The starting design is an antibody Fv, made of a heavy-chain (HC) and a light-chain (LC) variable domain, and it has no well-defined placement on its target, tubulin-specific chaperone A from an Agaricomycetes fungus. All structures and outcomes here come from computation, and none has been tested by experiment.

Target sequence: MSEDNKVQAQLKRQLKIKTGIVQRYLKELALYKNETEDMQRKVDKLLADGVEGWDLKNARNMLEESKKMVPDTQGRLEKAVAELRDVTIQAKLDTGMHESEEYLKADEALEEAHL

Starting design: VH: QVQLVQSGAEVRKPGASTKVSCKASGYKFTSYKMHWVRQAPGQGLEWMGIIRTWDGDTTYAQKLQGRVTMTRDTSTSTVYMELSSLRSEDTAVYYCARLGGRLLLKPTTDSYWGQGTLVTVSS VL: QSVLTQPSSVSGTPGQRVTISCSGSSSNIGSRDVNWYQQLPGTAPKLLIYGNNKRASGVPDRFSGSKSGTSASLAISGLQSEDEADYYCAARDSSRRTWVFGGGTKLTVL

Folding the sequences together gives this model.
């Protein structure tokens, strides 16, 4: 019984921490995708307005840098999701854990990441 | 390269059960949910349910709750859909599918559908 | 009866722009992404639009999607004879953790 309580407390802590990591990367990925879309619109407007030279070159460089952040963040998210998934599988074996707030939040984060 | 291959067509009598298999290849099976969608002759698509392949958790359409069971075998990358207490209105093509869309686990946003399994329920 | 409401049919002539509507609720389209699927006769459906307005791989620019409030729309510009198909909207219904399809719209190219 005391060992069972320690295991549940450890699982709840792992669920909370790893859920937070997944949620952070989901938010960051959305921000980088929005940034990339904004920079693409800026480049498109400069081209439509006939702008040339340093302003166009700078906007294109910023777009390319923003594009690189997306796959990097996706890779980190994939690792974080795999770790959270492993903890949820472990937690699901425990009768009381899969009704806990920590488990439900982890489950929802996994749902959003898997669409 | 992604393939979903389903078991063959079946004919069943009312009251019987049917179990359709869907073998996945070309991707990491446990990274994606699997949907089942059916289409009666001349009708639209009807979502039946979803299984999370990594832990086997399922959610079913309310209309089918109590008659449908979805399972998976991670060692063979296969999903199963069993429908019991068959009625003539269960006659349909049954599809397993990854519905696609905004997938954060990469790499694909496309959908992938099995070839479909015709299940005919007739007396 | 489907949770997402689509017209049963729409028609147009080659070169026209047509739209297909999809009406839902705050628990699906209002809070979740909309996908659109194309189903050619005798085939499985194919993803056309995801994330409300993003085209799937290989889908021409003349297909576009939009969402406003609890409604979504698929637009096809420059209509071609090969666009004759059934079109379905779909979304997750978060209130039940389920997915729903619209009833489907048959597009006829005259």
């Amino acid at each position: 019984m005391s060992e069972d309580n320690k295991v549940q407390a450890q699982l709840k802590r792992q669920l909370k921490i790893k859920t937070g990591i997944v949620q952070r990367y989901l938010k960051e990925l959305a921000l980088y995708k929005n940034e990339t879309e904004d920079m693409q619109r800026k480049v498109d407007k400069l081209l439509a307005d006939g702008v040339e030279g340093w302003d166009l070159k700078n906007a294109r460089n910023m777009l390319e840098e923003s594009k690189k952040m997306v796959p990097d963040t996706q890779g980190r998210l994939e690792k974080a999701v795999a770790e959270l998934r492993d903890v949820t599988i472990q937690a699901k074996l425990d009768t009381g854990m899969h009704e806990s707030e920590e488990y439900l939040k982890a489950d929802e984060a996994l749902e959003e990441a898997h669409l | 390269q992604v393939q979903l291959v389903q078991s063959g067509a079946e004919v069943r009598k009312p009251g019987a059960s049917t179990k359709v298999s869907c073998k996945a290849s070309g991707y990491k099976f446990t990274s994606y949910k699997m949907h089942w969608v059916r289409q009666a002759p001349g009708q639209g698509l009807e979502w039946m349910g979803i299984i999370r392949t990594w832990d086997g958790d399922t959610t079913y359409a309310q209309k089918l709750q109590g008659r449908v069971t979805m399972t998976r075998d991670t060692s063979t990358s296969t999903v199963y859909m069993e429908l019991s207490s068959l009625r003539s209105e269960d006659t349909a093509v049954y599809y397993c599918a990854r519905l696609g869309g905004r997938l954060l686990l990469k790499p694909t946003t496309d959908s992938y559908w099995g070839q479909g399994t015709l299940v005919t329920v007739s007396s | 009866q489907s949770v997402l409401t689509q017209p049963s049919s729409v028609s147009g002539t080659p070169g026209q722009r047509v739209t297909i509507s999809c009406s839902g609720s705050s628990s699906n389209i209002g809070s979740r992404d909309v996908n659109w699927y194309q189903q050619l006769p005798g085939t499985a459906p194919k993803l056309l639009i995801y994330g409300n307005n993003k085209r799937a791989s290989g889908v021409p620019d003349r297909f576009s999607g939009s969402k406003s409030g609890t409604s979504a729309s698929l637009a096809i510009s420059g209509l071609q004879s090969e666009d004759e198909a059934d079109y379905y909207c779909a979304a997750r219904d978060s209130s039940r953790r389920t997915w729903v399809f619209g009833g489907g719209t048959k597009l006829t190219v005259l």

Residues are numbered sequentially along each chain, without an antibody numbering scheme. Those marked HC or LC belong to the binder, and the rest to the target.

## Proline at HC 104

Swapping HC Leu104 to Pro in CDR-H3 lowers the predicted affinity. Proline restricts the backbone and removes an amide hydrogen, but neither version docks reliably, so no contact can explain the loss.

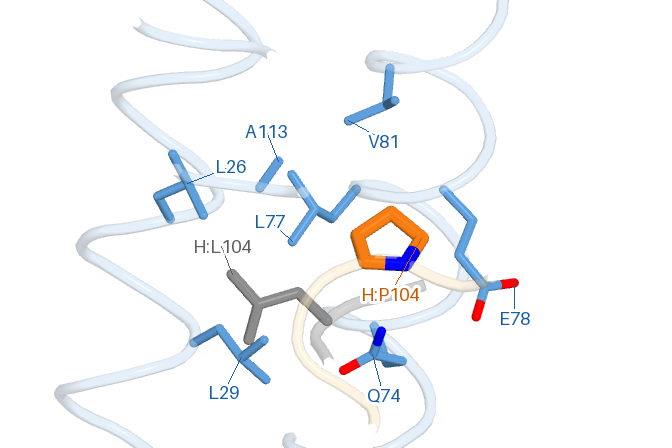
HC Leu104 to Pro near target Leu29, Leu77 and Glu78, with the old side chain gray, the new one orange and target residues blue. In every panel, a dashed line is a polar contact in that particular model; the text goes by what most predictions agree on, which may be fewer bonds.

## Valine at HC 101

With HC Gly101 to Val, also in CDR-H3, the prediction hardly moves. The mutant still has no settled position, and the starting design stays.

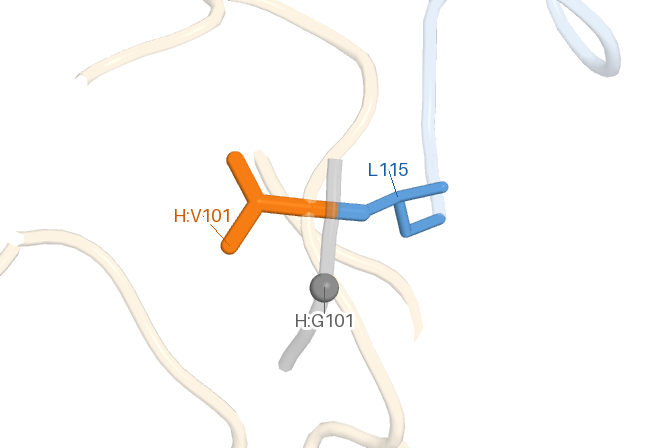
HC Gly101 to Val, with target Leu115.

## Asparagine at HC 31

HC Ser31 to Asn, in CDR-H1, ranks higher. The binder now takes a definite position, with HC Asn31 hydrogen bonding to target Glu78 and Arg85. An amide both donates and accepts hydrogen bonds, which probably suits these oppositely charged partners. This mutant becomes the best design so far.

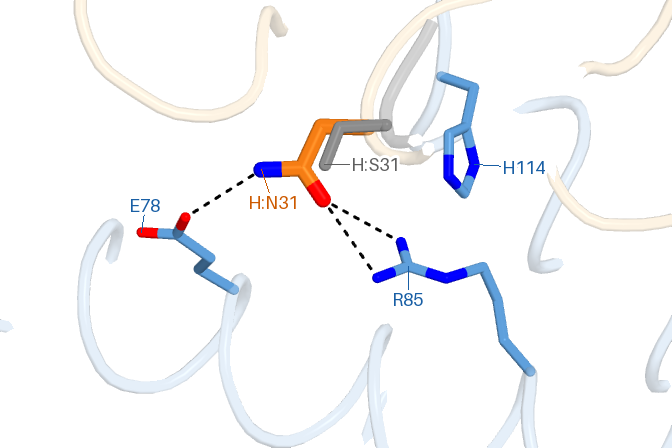
HC Ser31 to Asn, with target Glu78, Arg85 and His114.

## Leucine at HC 102

Predicted affinity rises when HC Arg102 changes to Leu, and the swap is kept. The arginine only grazes target Leu115, and the leucine only grazes Lys33. Removing a charge with no salt-bridge partner may help CDR-H3, though such faint contacts do not establish the cause.

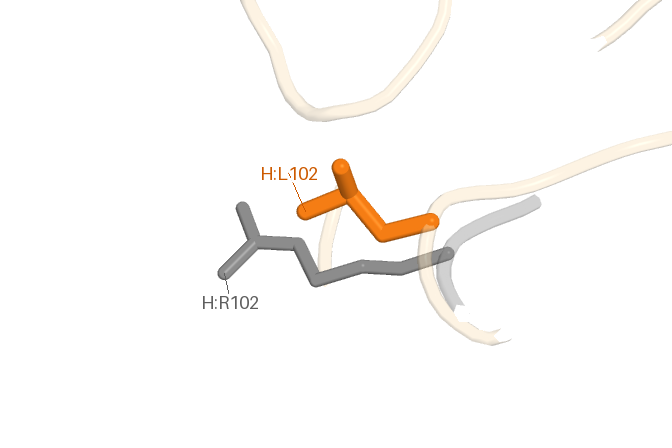
HC Arg102 to Leu, with no target residue close enough to draw.

## Leucine at HC 31

HC Asn31 to Leu comes out behind in the prediction. The hydrogen bonds to target Glu78 and Arg85 give way to a backbone hydrogen bond with His114. CDR-H3 gains contacts, while HC Lys33 loses its hold on Leu115. Leucine is about the size of asparagine, so the missing polar group is the likely problem, and asparagine stays.

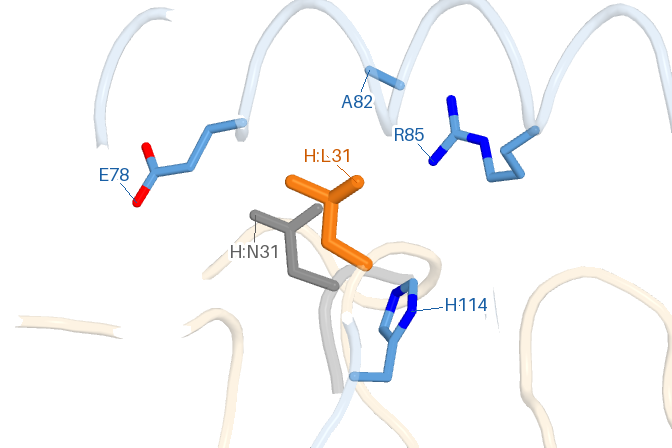
HC Asn31 to Leu, with target Glu78, Ala82, Arg85 and His114.

## HC 30 and 107 together

Pairing HC Thr30 to Gln with HC Pro107 to Val leaves the ranking about level. A backbone hydrogen bond from HC 30 to target Arg85 and packing from HC 107 against Gln74 both fade to light touches. These contacts appear dispensable, but neither swap is kept.

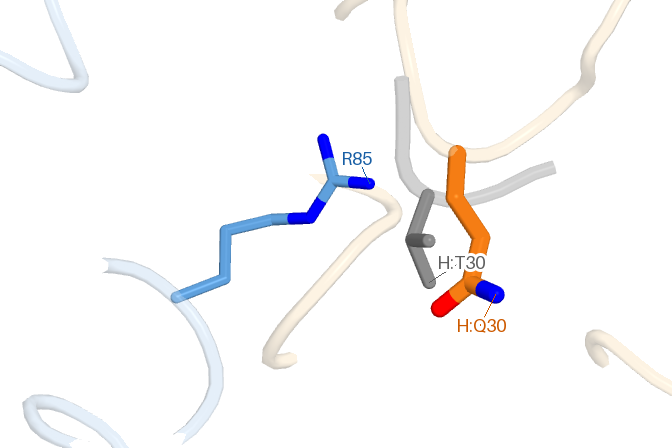
HC Thr30 to Gln, with target Arg85.

## Tyrosine at LC 97

For LC Arg97 to Tyr, in CDR-L3, predicted affinity falls. Both side chains rest against target Glu111. LC Arg96 gains a salt bridge to Asp107, but HC Lys33 loses its backbone bond to Leu115. Giving up a positive charge beside an acidic helix is a plausible cost, and the arginine is retained.

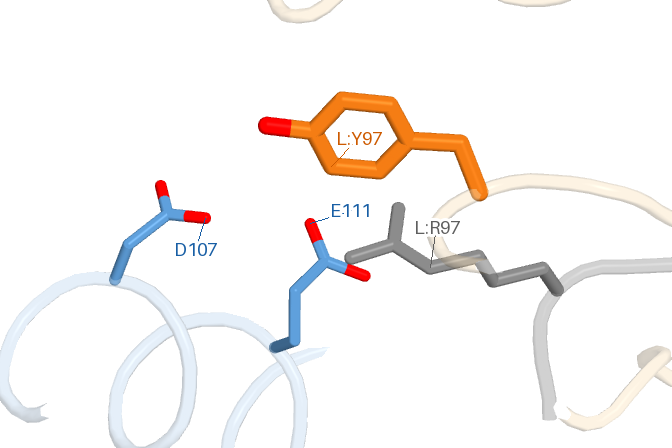
LC Arg97 to Tyr, with target Asp107 and Glu111.

## HC 54, 55, 100 and 105

A mutant combining HC Trp54 to Phe, Asp55 to Glu, Gly100 to Lys and Leu105 to Ile ranks far lower and is dropped. Beforehand, HC Trp54 lies against target Arg85 and His114, HC Asp55 pairs with Lys92, HC Gly100 brushes Leu115, and HC Leu105 packs against Leu77 and Glu78. Afterwards the binder has no dependable placement, and no single swap can be blamed.

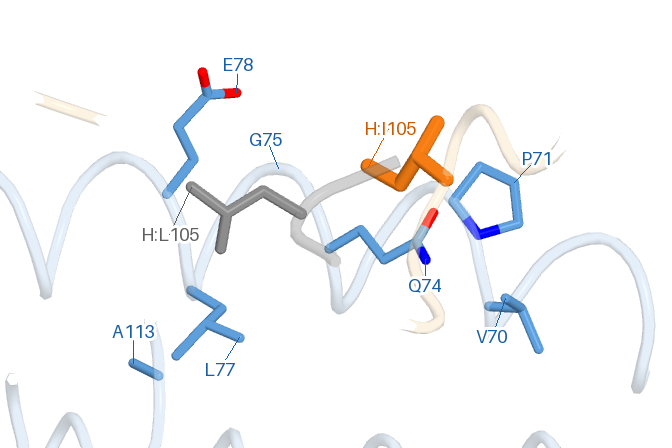
HC Leu105 to Ile, with the mutant laid onto the earlier design's pose near target Gln74, Leu77 and Glu78.

## HC 103 and 104 together

Predicted affinity increases with HC Leu103 to Val and Leu104 to Phe. HC Val103 keeps the contact with target Leu115 and adds packing and a backbone-to-backbone hydrogen bond with Ala113. HC Leu104 only skims Lys33 and Gln74, whereas the phenylalanine settles against Leu29, Leu77, Glu78 and Val81 and makes a backbone hydrogen bond with Gln74.

HC Gly101 also takes over from HC Lys33 in bonding to the backbone of Leu115. The loop seems to gain both a hydrophobic anchor and backbone pairing with the target's tail. The swaps share the credit, and the mutant is the new best design so far.

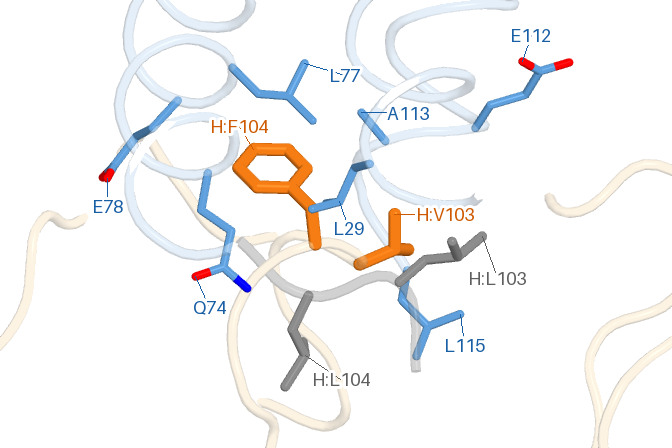
HC Leu103 to Val and Leu104 to Phe, with target residues including Leu29, Leu77, Ala113 and Leu115.

## Glutamate at HC 106

HC Lys106 to Glu makes little difference to the prediction. The lysine brushes target Gln74, the glutamate brushes Gln74 and Lys33, and HC Asn31 loses its bond to Glu78. Tolerance of a charge reversal suggests a peripheral position. The lysine remains.

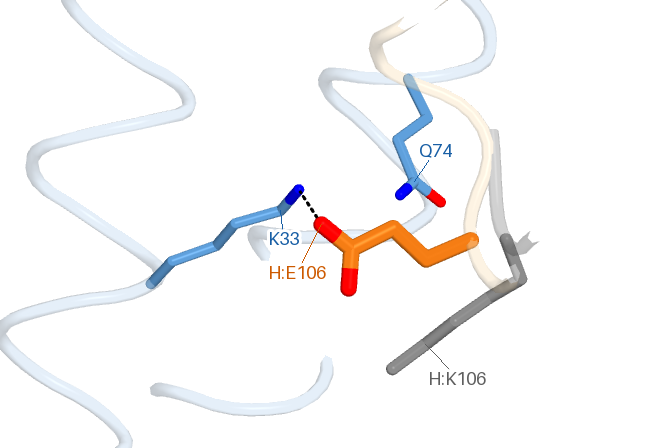
HC Lys106 to Glu, with target Lys33 and Gln74.

## HC 31, 57, 105 and 109

Together, HC Asn31 to Glu, Asp57 to Glu, Leu105 to Ile and Thr109 to Tyr come out ahead in the prediction. HC Glu31 trades the amide's hydrogen bonds for packing and a salt bridge with target Arg85, although it sits near the like-charged Glu78. The longer HC Glu57 turns a faint contact with Lys92 into a salt bridge, as HC Asp55 gives up that partner.

HC Ile105 presses more firmly on Gln74, and HC Tyr109 reaches Leu115 where threonine had no lasting contact. HC Leu102 now packs against Glu78, Val81 and Ala113. Charge pairing and fuller packing may both contribute, and all four swaps go forward in the best design so far.

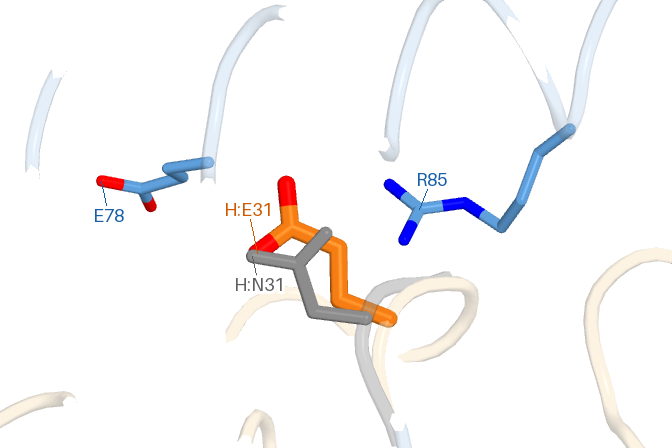
HC Asn31 to Glu, with target Glu78 and Arg85.

## Aspartate at HC 54

Predicted affinity falls sharply with HC Trp54 to Asp, in CDR-H2. The tryptophan spans target Arg85, Ile89 and His114, and without it the binder no longer docks reliably. Aspartate could in principle pair with Arg85, but the broad ring apparently matters more, so it stays.

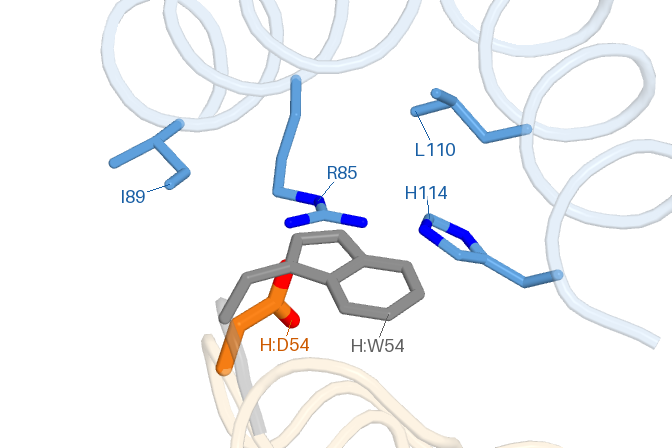
HC Trp54 to Asp, with target Arg85, Ile89, Leu110 and His114.

## Threonine at HC 55

HC Asp55 to Thr ranks much lower and is set aside. The aspartate lies near target Asp107, so removing its charge might seem helpful. Yet the threonine packs against Thr88 and Ile89, the binder shifts, and both the HC Arg52 salt bridge to Glu111 and the HC Gly101 backbone bond to Leu115 disappear. The aspartate may support the shape of CDR-H2, since its own contacts do not explain its value.

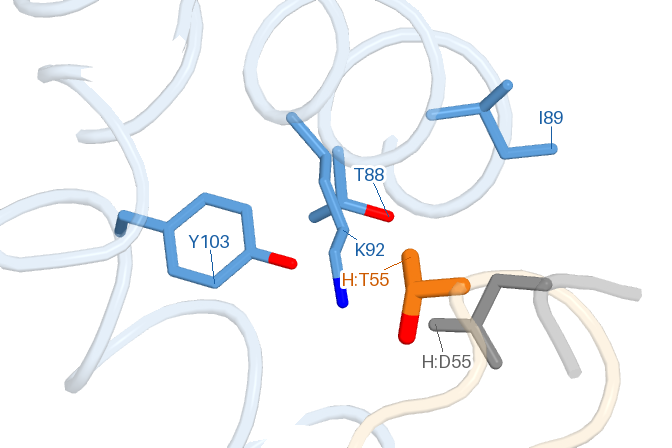
HC Asp55 to Thr, with target Thr88, Ile89, Lys92 and Tyr103.

## HC 100 and 105 with LC 96 and 97

Combining HC Gly100 to Lys, HC Ile105 to Phe, LC Arg96 to Tyr and LC Arg97 to Lys decreases predicted affinity greatly. HC Lys100 finds no steady partner, while HC Phe105 reaches target Lys33 and Val70. LC Tyr96 hydrogen bonds to Glu112 but loses the salt bridge to Glu108. LC Lys97 bridges only to Asp107, where arginine also engages Glu108 and Glu111.

The binder moves, and HC Gly101 lets go of Leu115. Both mutants with lysine at HC 100 fare badly, hinting at limited room there, though neither isolates it. None of these swaps is kept.

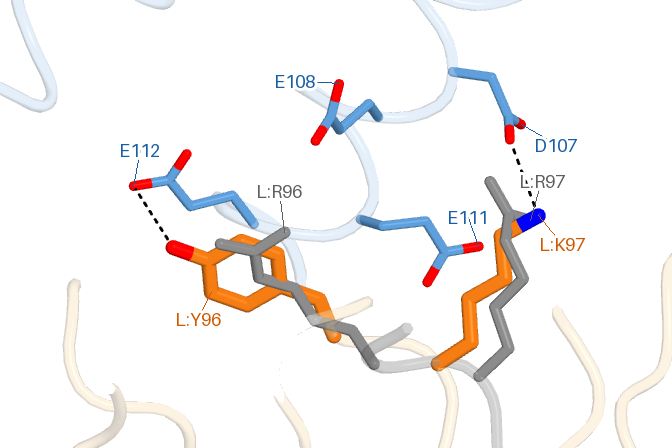
LC Arg96 to Tyr and Arg97 to Lys, with target Asp107, Glu108, Glu111 and Glu112.

## Serine at LC 92

The ranking is essentially unchanged by LC Arg92 to Ser. Packing against target Leu115 is lost, perhaps at little cost because CDR-H3 also holds that residue. The arginine stays.

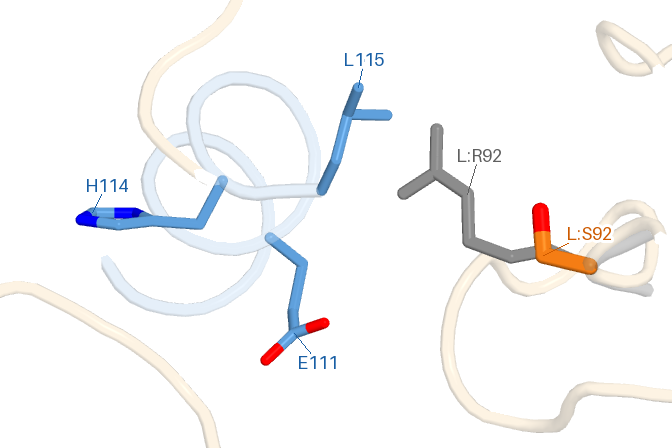
LC Arg92 to Ser, with target Glu111, His114 and Leu115.

## HC 104 with LC 97

HC Phe104 to Met with LC Arg97 to Lys comes out behind in the prediction and is not kept. The ring, which by now lies against target Leu26, Leu29, Ala30 and Lys33, gives way to a flexible chain that packs only against Gln74. LC Lys97 again lacks the salt bridges to Glu108 and Glu111, and LC Arg96 loses Glu108 too. Weaker packing, thinner charge pairing or both could be responsible.

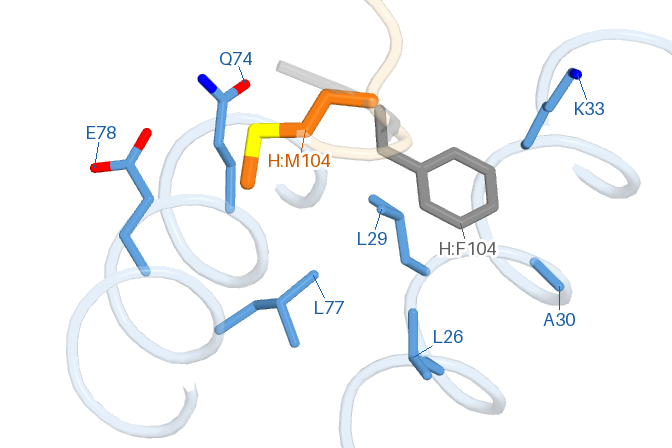
HC Phe104 to Met, with target residues including Leu26, Leu29, Lys33 and Gln74.

## What the predictions favor

The best design overall carries HC Glu31, Glu57, Leu102, Val103, Phe104, Ile105 and Tyr109 with the original LC. It ranks far higher than the start, and its predicted interface is of moderate confidence.

Final design: VH: QVQLVQSGAEVRKPGASTKVSCKASGYKFTEYKMHWVRQAPGQGLEWMGIIRTWDGETTYAQKLQGRVTMTRDTSTSTVYMELSSLRSEDTAVYYCARLGGLVFIKPTYDSYWGQGTLVTVSS VL: QSVLTQPSSVSGTPGQRVTISCSGSSSNIGSRDVNWYQQLPGTAPKLLIYGNNKRASGVPDRFSGSKSGTSASLAISGLQSEDEADYYCAARDSSRRTWVFGGGTKLTVL

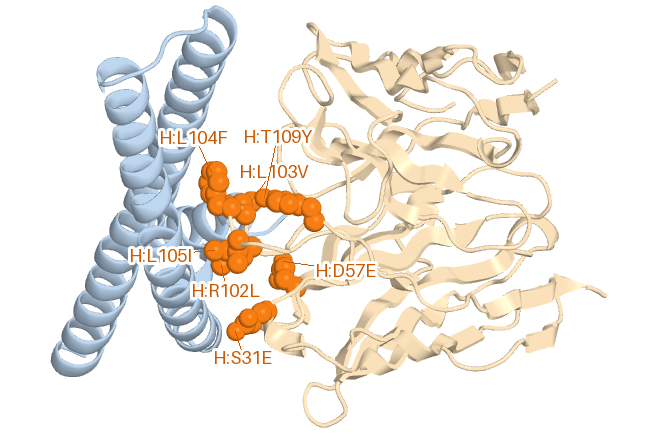
The final complex, with the target pale blue, the binder pale orange and side chains that differ from the start as orange spheres.

The predictions favor a hydrophobic CDR-H3, with phenylalanine at HC 104 against the target helix around Leu29 and leucine at HC 102 against Val81 and Ala113. The backbone at HC 101 and 103 pairs with the target's tail, and tyrosine at HC 109 covers Leu115. Nearby, HC 54 needs a broad ring across Arg85, Ile89 and His114.

Around this core, the favored charges complement the target. HC 31 suits an amide or glutamate facing Arg85, and glutamate at HC 57 reaches Lys92. HC Lys33, HC Arg52, LC Arg96 and LC Arg97 meet the acidic patch of Asp107, Glu108 and Glu111.

The predictions argue against leucine at HC 31, aspartate at HC 54, threonine at HC 55, proline at HC 104 and tyrosine at LC 97. Lysine at HC 100 or LC 97 and methionine at HC 104 also look best avoided, though each is seen only in combination with other swaps.